The binder covered a mixed surface on a Streptomyces acetyltransferase (GNAT) domain-containing protein: a short helix running into an aromatic, proline-containing loop, flanked by strands and several arginines. The structures and binding effects described here, however plausible, were only predicted, never measured.

Target sequence: MERHDGLPTTEAPPTGGKESNPSVWGPTLHAVPGPPEPVLDSSWTLRPAADAAMPARRPAGRTWTVTHCGGGPPLLLHLSRVSHHPVRACYPFGAHDLAVALVLPGSAPSGEDLASRLLRQLAPALFAADARCRRIVAAPDEHDAVGRRVLAAGGFGEITEAELPDGGVVLFATERPEIADLSTALDDMPH

Starting binder: KIILIGEYTFKEAKKFLKVAKKLNKDIYVIKKDNIFLADYKDDYQYEIKKENGIYKIYYYEIE

Computed backbone of the complex, before any changes:
Amino acid sequence: MERHDGLPTTEAPPTGGKESNPSVWGPTLHAVPGPPEPVLDSSWTLRPAADAAMPARRPAGRTWTVTHCGGGPPLLLHLSRVSHHPVRACYPFGAHDLAVALVLPGSAPSGEDLASRLLRQLAPALFAADARCRRIVAAPDEHDAVGRRVLAAGGFGEITEAELPDGGVVLFATERPEIADLSTALDDMPH
Amino acid sequence: KIILIGEYTFKEAKKFLKVAKKLNKDIYVIKKDNIFLADYKDDYQYEIKKENGIYKIYYYEIE
């Protein structure tokens, strides 16, 4: 039985299987809960979808169809832990880092605005849902100008270009606001 | 717990370190042929070992 659960993501320490295979030797990482479901305001509806709904192969994770009550095209949202994502090789990831992929149908400007608005709400919602998550990343194809523009408008900053098995990407990230927390400690009213 | 993230060329390892500085400038330790990166907020650290012209990057859980 060849389950993905038997790969590097297993939490069990494989100290007994000397020189057997990589999936048995040494846990690749501590067991980390799967990605949380973000809690967005009531204008958004998230419906679970199969990972296969994503147009490209994705690491194990969670996928939703996202719609907005004001209309507009549905979006596909995929979340995974960076530890299960090829981008883990591109930067010093934290154990609870999340990778996001957002797919827009077509190229209509209303879809880009909708996607950017989703991203601006998504990152705070994910940080609120997972207190240990300090960083969220995305890795659009290097030629995906729309995806890169949407991420930038959505509050993500470009970190680096990287080469993945499927081709070149640009790595974007947004981090849990720690300096804002320090400022809030001085001005301790809003949260 | 120790995980080999991958085997890198000098250029690839240098790029990894450049990103590490951009993200985690306050926690950075260098020794001859061994480079340690730590981010105590995430309770993990990395070690880059140069062996026979290849750079191996390991991911460690910090206790």
């Amino acid at each position: 039985m060849e389950r993905h659960d038997g790969l590097p993501t297993t939490e069990a320490p494989p100290t007994g299987g000397k020189e057997s295979n990589p999936s048995v030797w040494g846990p690749t990482l501590h067991a980390v809960p799967g990605p949380p479901e973000p809690v967005l305001d009531s204008s958004w509806t998230l419906r679970p979808a199969a990972d296969a709904a994503m147009p490209a192969r994705r690491p194990a994770g969670r996928t939703w169809t996202v719609t907005h009550c004001g209309g507009g095209p549905p979006l596909l949202l995929h979340l995974s832990r960076v530890s299960h994502h090829p981008v883990r090789a591109c930067y010093p990831f934290g154990a609870h880092d999340l990778a996001v992929a957002l797919v827009l149908p077509g190229s209509a400007p209303s879809g880009e605005d909708l996607a950017s608005r989703l991203l601006r709400q998504l990152a705070p919602a994910l940080f609120a849902a997972d207190a240990r998550c300090r960083r969220i990343v995305a890795a659009p194809d290097e030629h995906d100008a729309v995806g890169r523009r949407v991420l930038a408008a959505g509050g993500f900053g470009e970190i680096t270009e990287a080469e993945l098995p499927d081709g070149g990407v640009v790595l974007f990230a947004t981090e849990r606001p720690e300096i804002a927390d320090l400022s809030t400690a001085l001005d301790d009213m809003p949260h | 717990k120790i995980i080999l993230i991958g085997e890198y060329t000098f250029k690839e390892a240098k790029k990894f370190l450049k990103v590490a500085k951009k993200l985690n400038k306050d926690i950075y330790v260098i020794k001859k042929d061994n480079i340690f990166l730590a981010d105590y907020k995430d309770d993990y650290q990395y070690e880059i070992k140069k062996e026979n012209g290849i750079y191996k990057i390991y991911y460690y859980e910090i206790e």

Mutations always refer to the binder, and each trial was built on and compared with the running best, initially the starting design.

Note on Lys22Tyr/Tyr44Asn/Glu61Ile: predicted binding fell sharply. Lys22 had hydrogen-bonded to the backbone of target Ile159, Tyr44 had rested on target His30 and Ala95, and Glu61 had hydrogen-bonded to that histidine. Isoleucine cannot replace such a side-chain bond, and asparagine offers less surface than tyrosine, but the variant had no reliable pose to show which loss mattered.

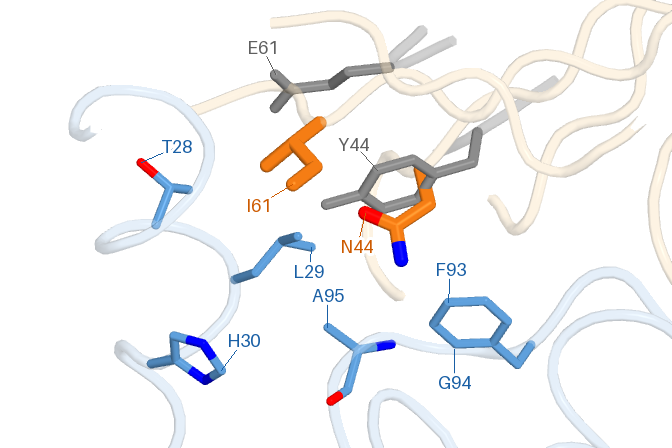
Tyr44Asn and Glu61Ile near target His30 and Ala95, with old side chains gray, new ones orange and target residues blue. The close-ups each come from a single predicted structure, whose polar contacts are dashed; a bond that most other predictions lack is treated as absent in the text.

Under Tyr8Ile/Phe16Tyr/Tyr44Thr, expected affinity went down. Tyr8, on the first strand, had hydrogen-bonded to the backbone of target Ala89, while helical Phe16 lay against target Ala89, Cys90, Tyr91 and Pro92. The placement became uncertain; removing one hydroxyl, adding another to a packed ring and shrinking Tyr44 could each have contributed.

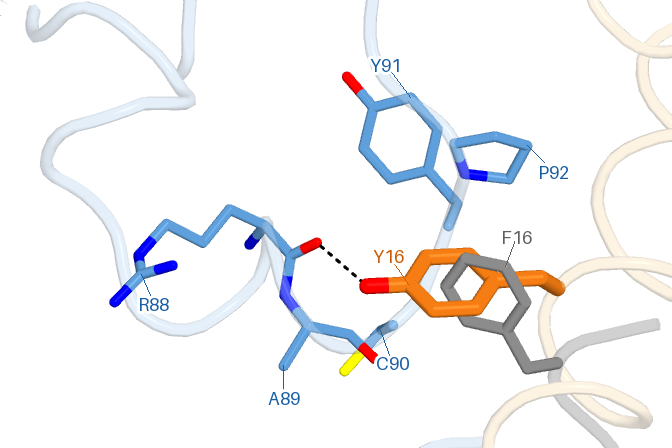
Phe16Tyr beside target Ala89, Cys90, Tyr91 and Pro92.

Tried Leu23Lys/Tyr44Leu/Tyr46Asn; binding dropped steeply, per model. Leu23 had touched target Tyr91 and Arg135, so lysine risked like-charge repulsion. Tyr46 had covered target Pro92 and Phe93 and hydrogen-bonded to the latter's backbone. With no dependable pose, the loss of two binder rings was an equally plausible cause.

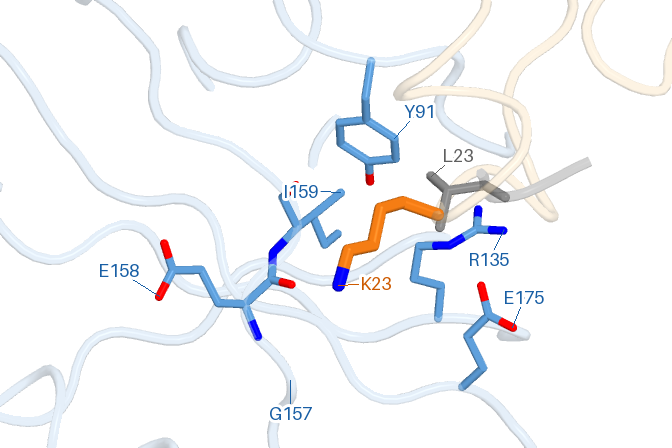
Leu23Lys near target Tyr91, Arg135 and Ile159.

Note on Ala20Met/Glu61Asn: modelled binding went down. Ala20, in the helix, had sat against target Pro92, where methionine may have been too large. Asparagine may also have been too short to keep Glu61's bond to target His30. The complex was too uncertain to check either idea.

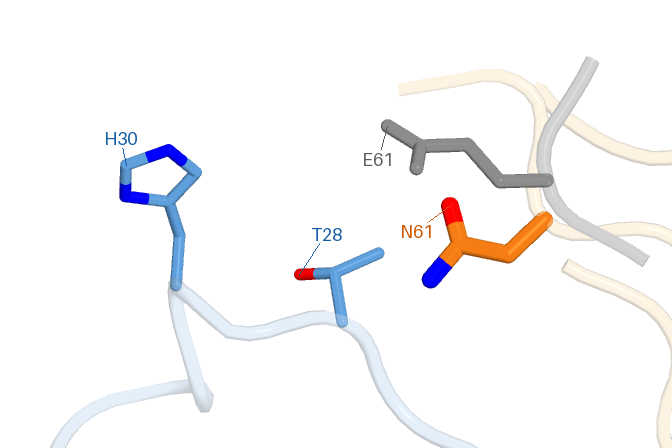
Glu61Asn near target Thr28 and His30.

Under Asp26Ser, predicted affinity went up, and this became the running best. Loop residue Asp26 had no steady contact, and serine only grazed target Thr184 and Leu186. The binder shifted, however: Leu23 reached target Ile159 and Asp39 formed a salt bridge with target Arg135, while Tyr59 left target Phe93. The benefit was probably indirect.

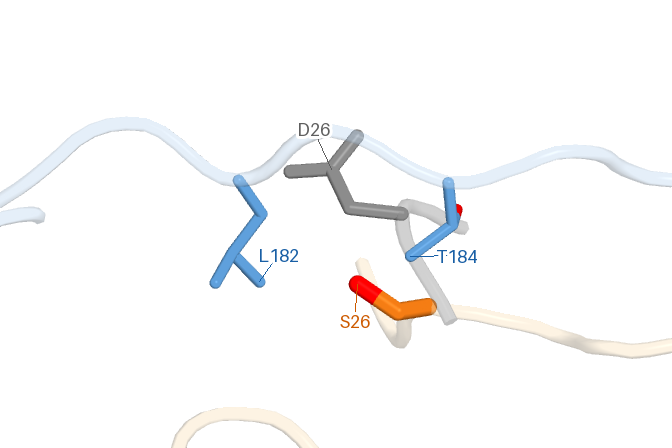
Asp26Ser near target Leu182 and Thr184.

Tried Tyr46His/Asn52Asp; binding rose substantially, per model, and both mutations were kept. On the third strand, histidine gave up tyrosine's hydrogen bond to the backbone of target Phe93 but packed against both that residue and target Pro92. Position 52 had no steady contact before or after. As the binder moved, Tyr59 regained target Phe93, Ile5 met target Arg88, and contacts with target Leu29 were lost. The smaller ring may have seated better, though it was never tested alone.

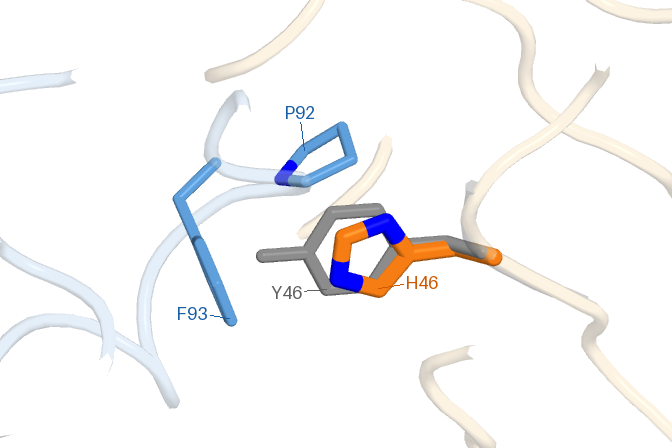
Tyr46His beside target Pro92 and Phe93.

Note on Lys15Gln/Lys31Gly/Asp42Val: computed binding fell sharply. Lys15 had hydrogen-bonded from the helix to the backbone of target Glu161, and Asp42 had paired with target Arg134; Lys31 had no steady partner. Valine could not keep the salt bridge and glutamine has less reach than lysine, but no clear pose emerged.

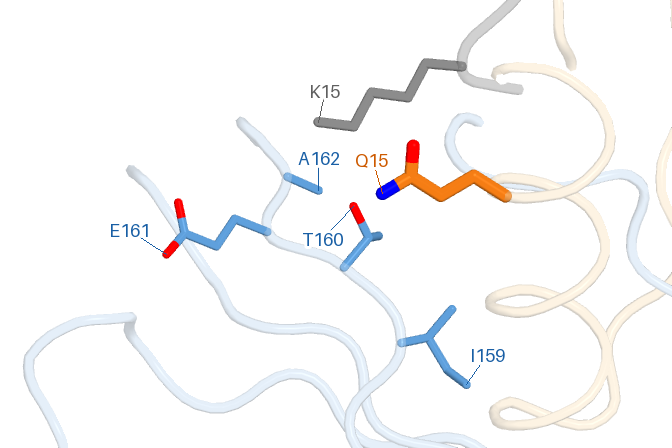
Lys15Gln near target Thr160, Glu161 and Ala162.

Under Lys41Tyr/Tyr59Ile, expected affinity went far down, leaving the placement unresolved. Lys41 had only brushed target Arg134, whereas Tyr59, on the fourth strand, had leaned on target Phe93. Losing that aromatic pairing or crowding the loop at position 41 might explain it.

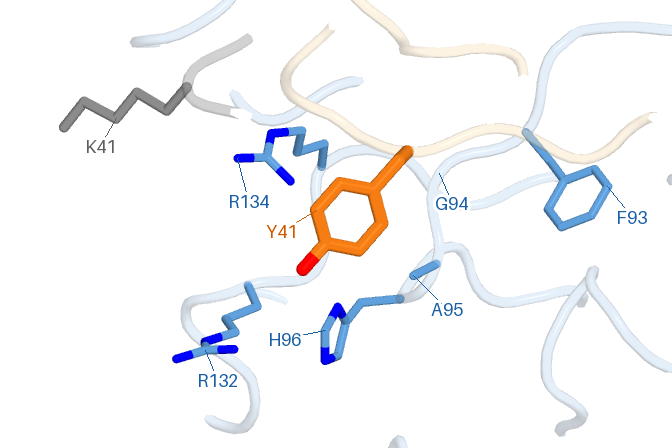
Lys41Tyr near target Ala95, Arg132 and Arg134.

Tried Lys15Arg/Phe16Leu; binding dropped heavily, per model. Arginine preserved the charge and leucine the hydrophobicity, yet no credible pose remained. Shape may have mattered, either for reaching the backbone of target Glu161 or for covering the target from Ala89 to Pro92.

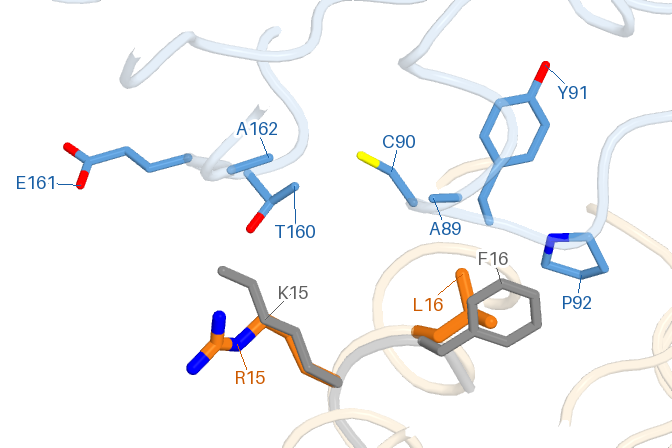
Lys15Arg and Phe16Leu near target Tyr91, Pro92 and Glu161.

Note on Phe16Asn/Leu23Glu: predicted binding was much weaker. Both original residues had packed against target Tyr91, with Leu23 also touching target Ile159. Polar replacements probably suited this greasy patch poorly, although the new arrangement could not be established.

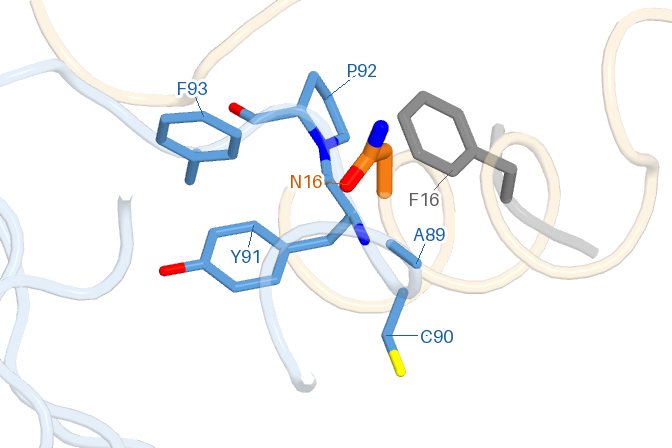
Phe16Asn beside target Ala89, Cys90, Tyr91 and Pro92.

Under Leu23Phe/Asn24His/Glu63Asp, modelled affinity held about steady, and the variant was set aside. Phenylalanine kept leucine's contacts with target Tyr91 and Ile159 and extended to target Arg135, Ala173 and Glu175. Positions 24 and 63 only skimmed the target in either form. The broader packing brought no net gain, perhaps because the other mutations offset it.

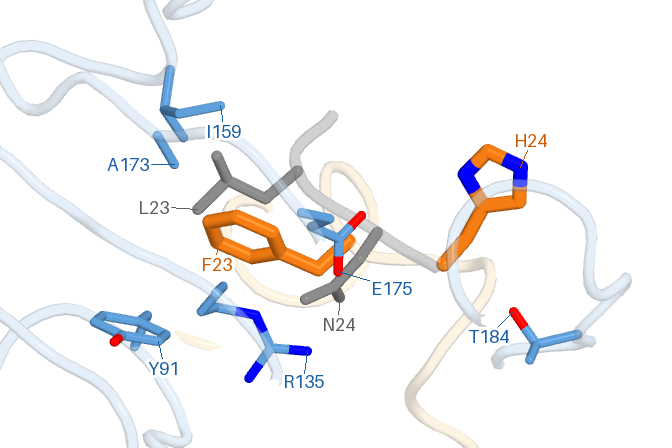
Leu23Phe and Asn24His near target Tyr91, Ile159, Glu175 and Thr184.

Tried Lys15Tyr/Val19Phe; binding dropped a long way, per model. Val19 had fitted against target Tyr91 and Thr160, one helical turn from Lys15 and its bond to the backbone of target Glu161. Two bulky rings may have overfilled this face, and the binder found no convincing position.

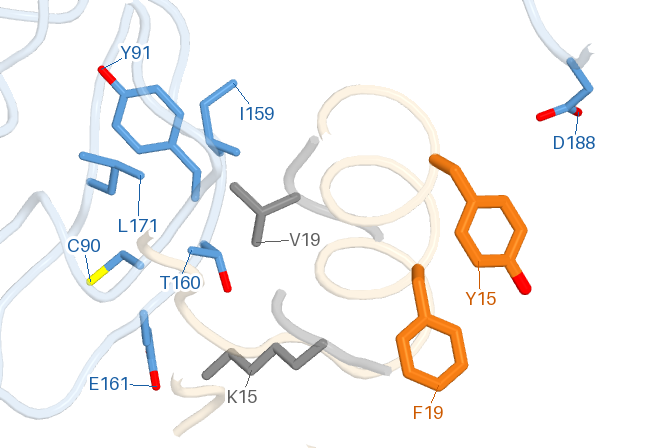
Lys15Tyr and Val19Phe near target Tyr91, Thr160 and Glu161.

Note on Phe16Met/Asp39Glu/Asp43Tyr: expected binding fell steeply, with no trustworthy pose. Flexible methionine replaced the ring on target Ala89 to Pro92. Asp39 had sat between an attractive target Arg135 and a repulsive target Asp97, a balance that longer glutamate might have upset. Asp43 had no steady contact.

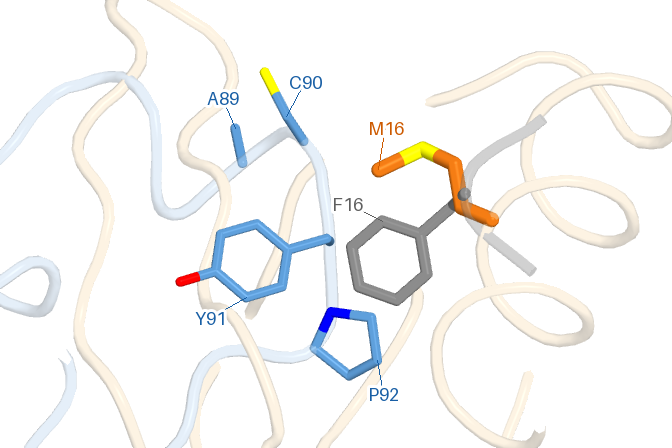
Phe16Met near target Ala89, Cys90, Tyr91 and Pro92.

Under Phe16Met/Asp43Ile, predicted affinity went far down and the placement was again uncertain. Asp39 was intact, so changing it was not needed for such a drop. Losing Phe16's packing remained a suspect, but so did losing the charge at position 43.

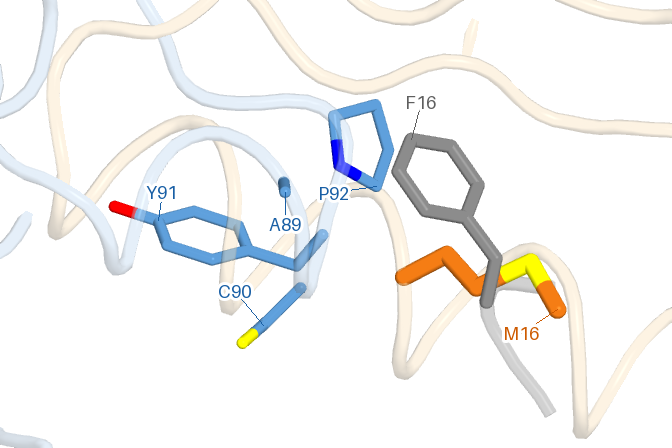
Phe16Met beside the target stretch from Ala89 to Pro92.

Tried Lys25Leu/Glu63Asn; binding held roughly steady, per model, and neither mutation was kept. Lys25 had grazed target Thr184, whereas leucine packed on target Pro92 in a shifted pose. The terminal residue lost its faint contacts around target His30. Extra hydrophobic contact with the proline was apparently not enough for a net gain.

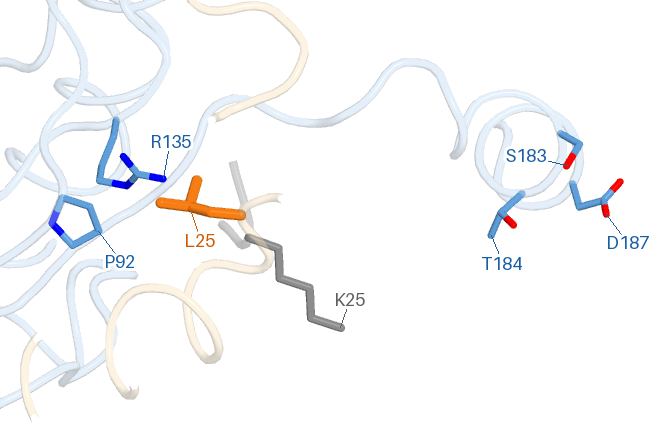
Lys25Leu near target Pro92, Arg135 and Thr184.

Note on Asp43Tyr: computed binding fell sharply, and the binder adopted a different pose. Neither side chain had a steady target contact, so direct contacts did not explain the result. The aspartate may have supported its loop or complemented the target's arginines. This mutation's effect alone also weakened the case against Phe16Met, which had always accompanied a change here.

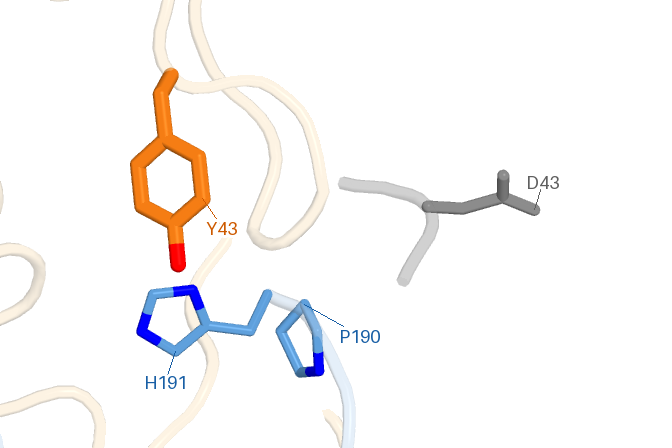
Asp43Tyr with target Pro190 and His191.

Under Lys1Met/Ile3Glu/Leu23Phe, predicted affinity went up, and all three entered the running best. Met1 packed on target Gly26, where lysine had no steady contact. Glu3 turned a glancing touch on target Arg88 into a salt bridge. Phe23 again spread across target Tyr91, Arg135, Ile159, Ala173 and Glu175. Its earlier appearance had brought no gain, so the changes near the N-terminus may have helped, but none was isolated.

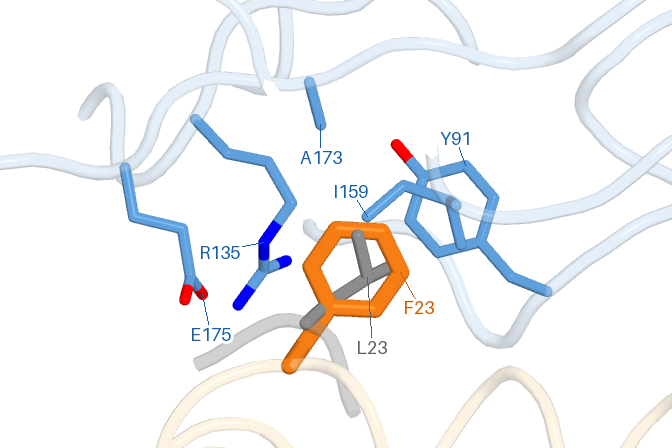
Leu23Phe among target Tyr91, Arg135, Ile159, Ala173 and Glu175.

Tried Leu37Thr; binding dropped, per model. Leu37, on the second strand, had packed against target Pro92, and the smaller, more polar threonine lost that contact. The binder shifted, bringing Ile27 onto target Tyr91 and Arg135 but breaking Tyr40's backbone hydrogen bond to target Arg134. Leucine probably helped hold the binder in register.

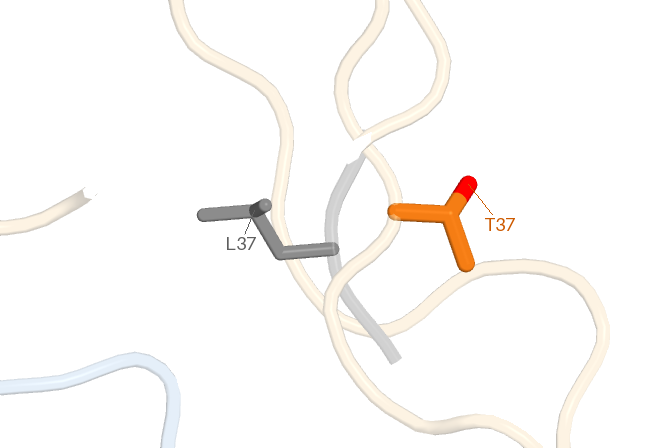
Leu37Thr, with no target residue close enough to be drawn.

The best design overall carried Lys1Met/Ile3Glu/Leu23Phe/Asp26Ser/Tyr46His/Asn52Asp. It was predicted to bind far better than the start, with a confidently modelled interface.

Final binder: MIELIGEYTFKEAKKFLKVAKKFNKSIYVIKKDNIFLADYKDDYQHEIKKEDGIYKIYYYEIE

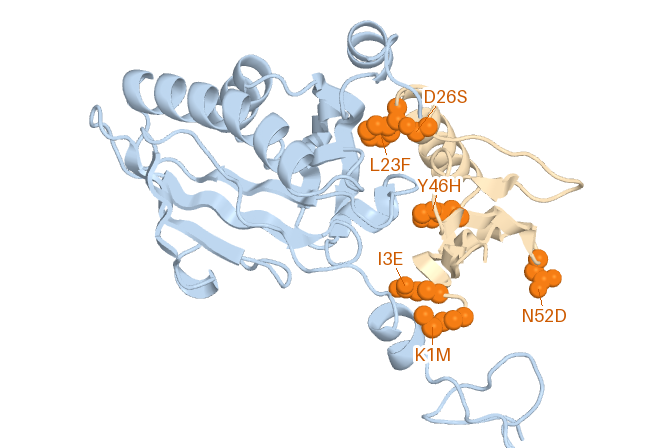
The final complex, with the target pale blue, the binder pale orange and side chains differing from the start as orange spheres.

The predictions favored close, largely nonpolar packing on the target stretch from Ala89 to Phe93. On the binder, that meant phenylalanine at 16, compact side chains at 19 and 20, leucine or phenylalanine at 23, leucine at 37, histidine at 46 and tyrosine at 59. Tyr44 covered target His30 and Ala95 nearby.

Around that core, the favored design used binder Tyr8, Lys15 and Lys22 to hydrogen-bond to the target backbone, with serine at 26. Acidic binder residues met the target's arginines: Glu3 with Arg88, Asp39 with Arg135 and, in the final model, Asp43 with Arg132.

The clearest things to avoid were threonine at binder position 37 and tyrosine at 43, each unfavorable on its own. The predictions also disfavored replacing Lys15, Phe16 or Tyr44, adding bulk at 19 or 20, and placing a charge at 23, although that evidence came only from combined mutations.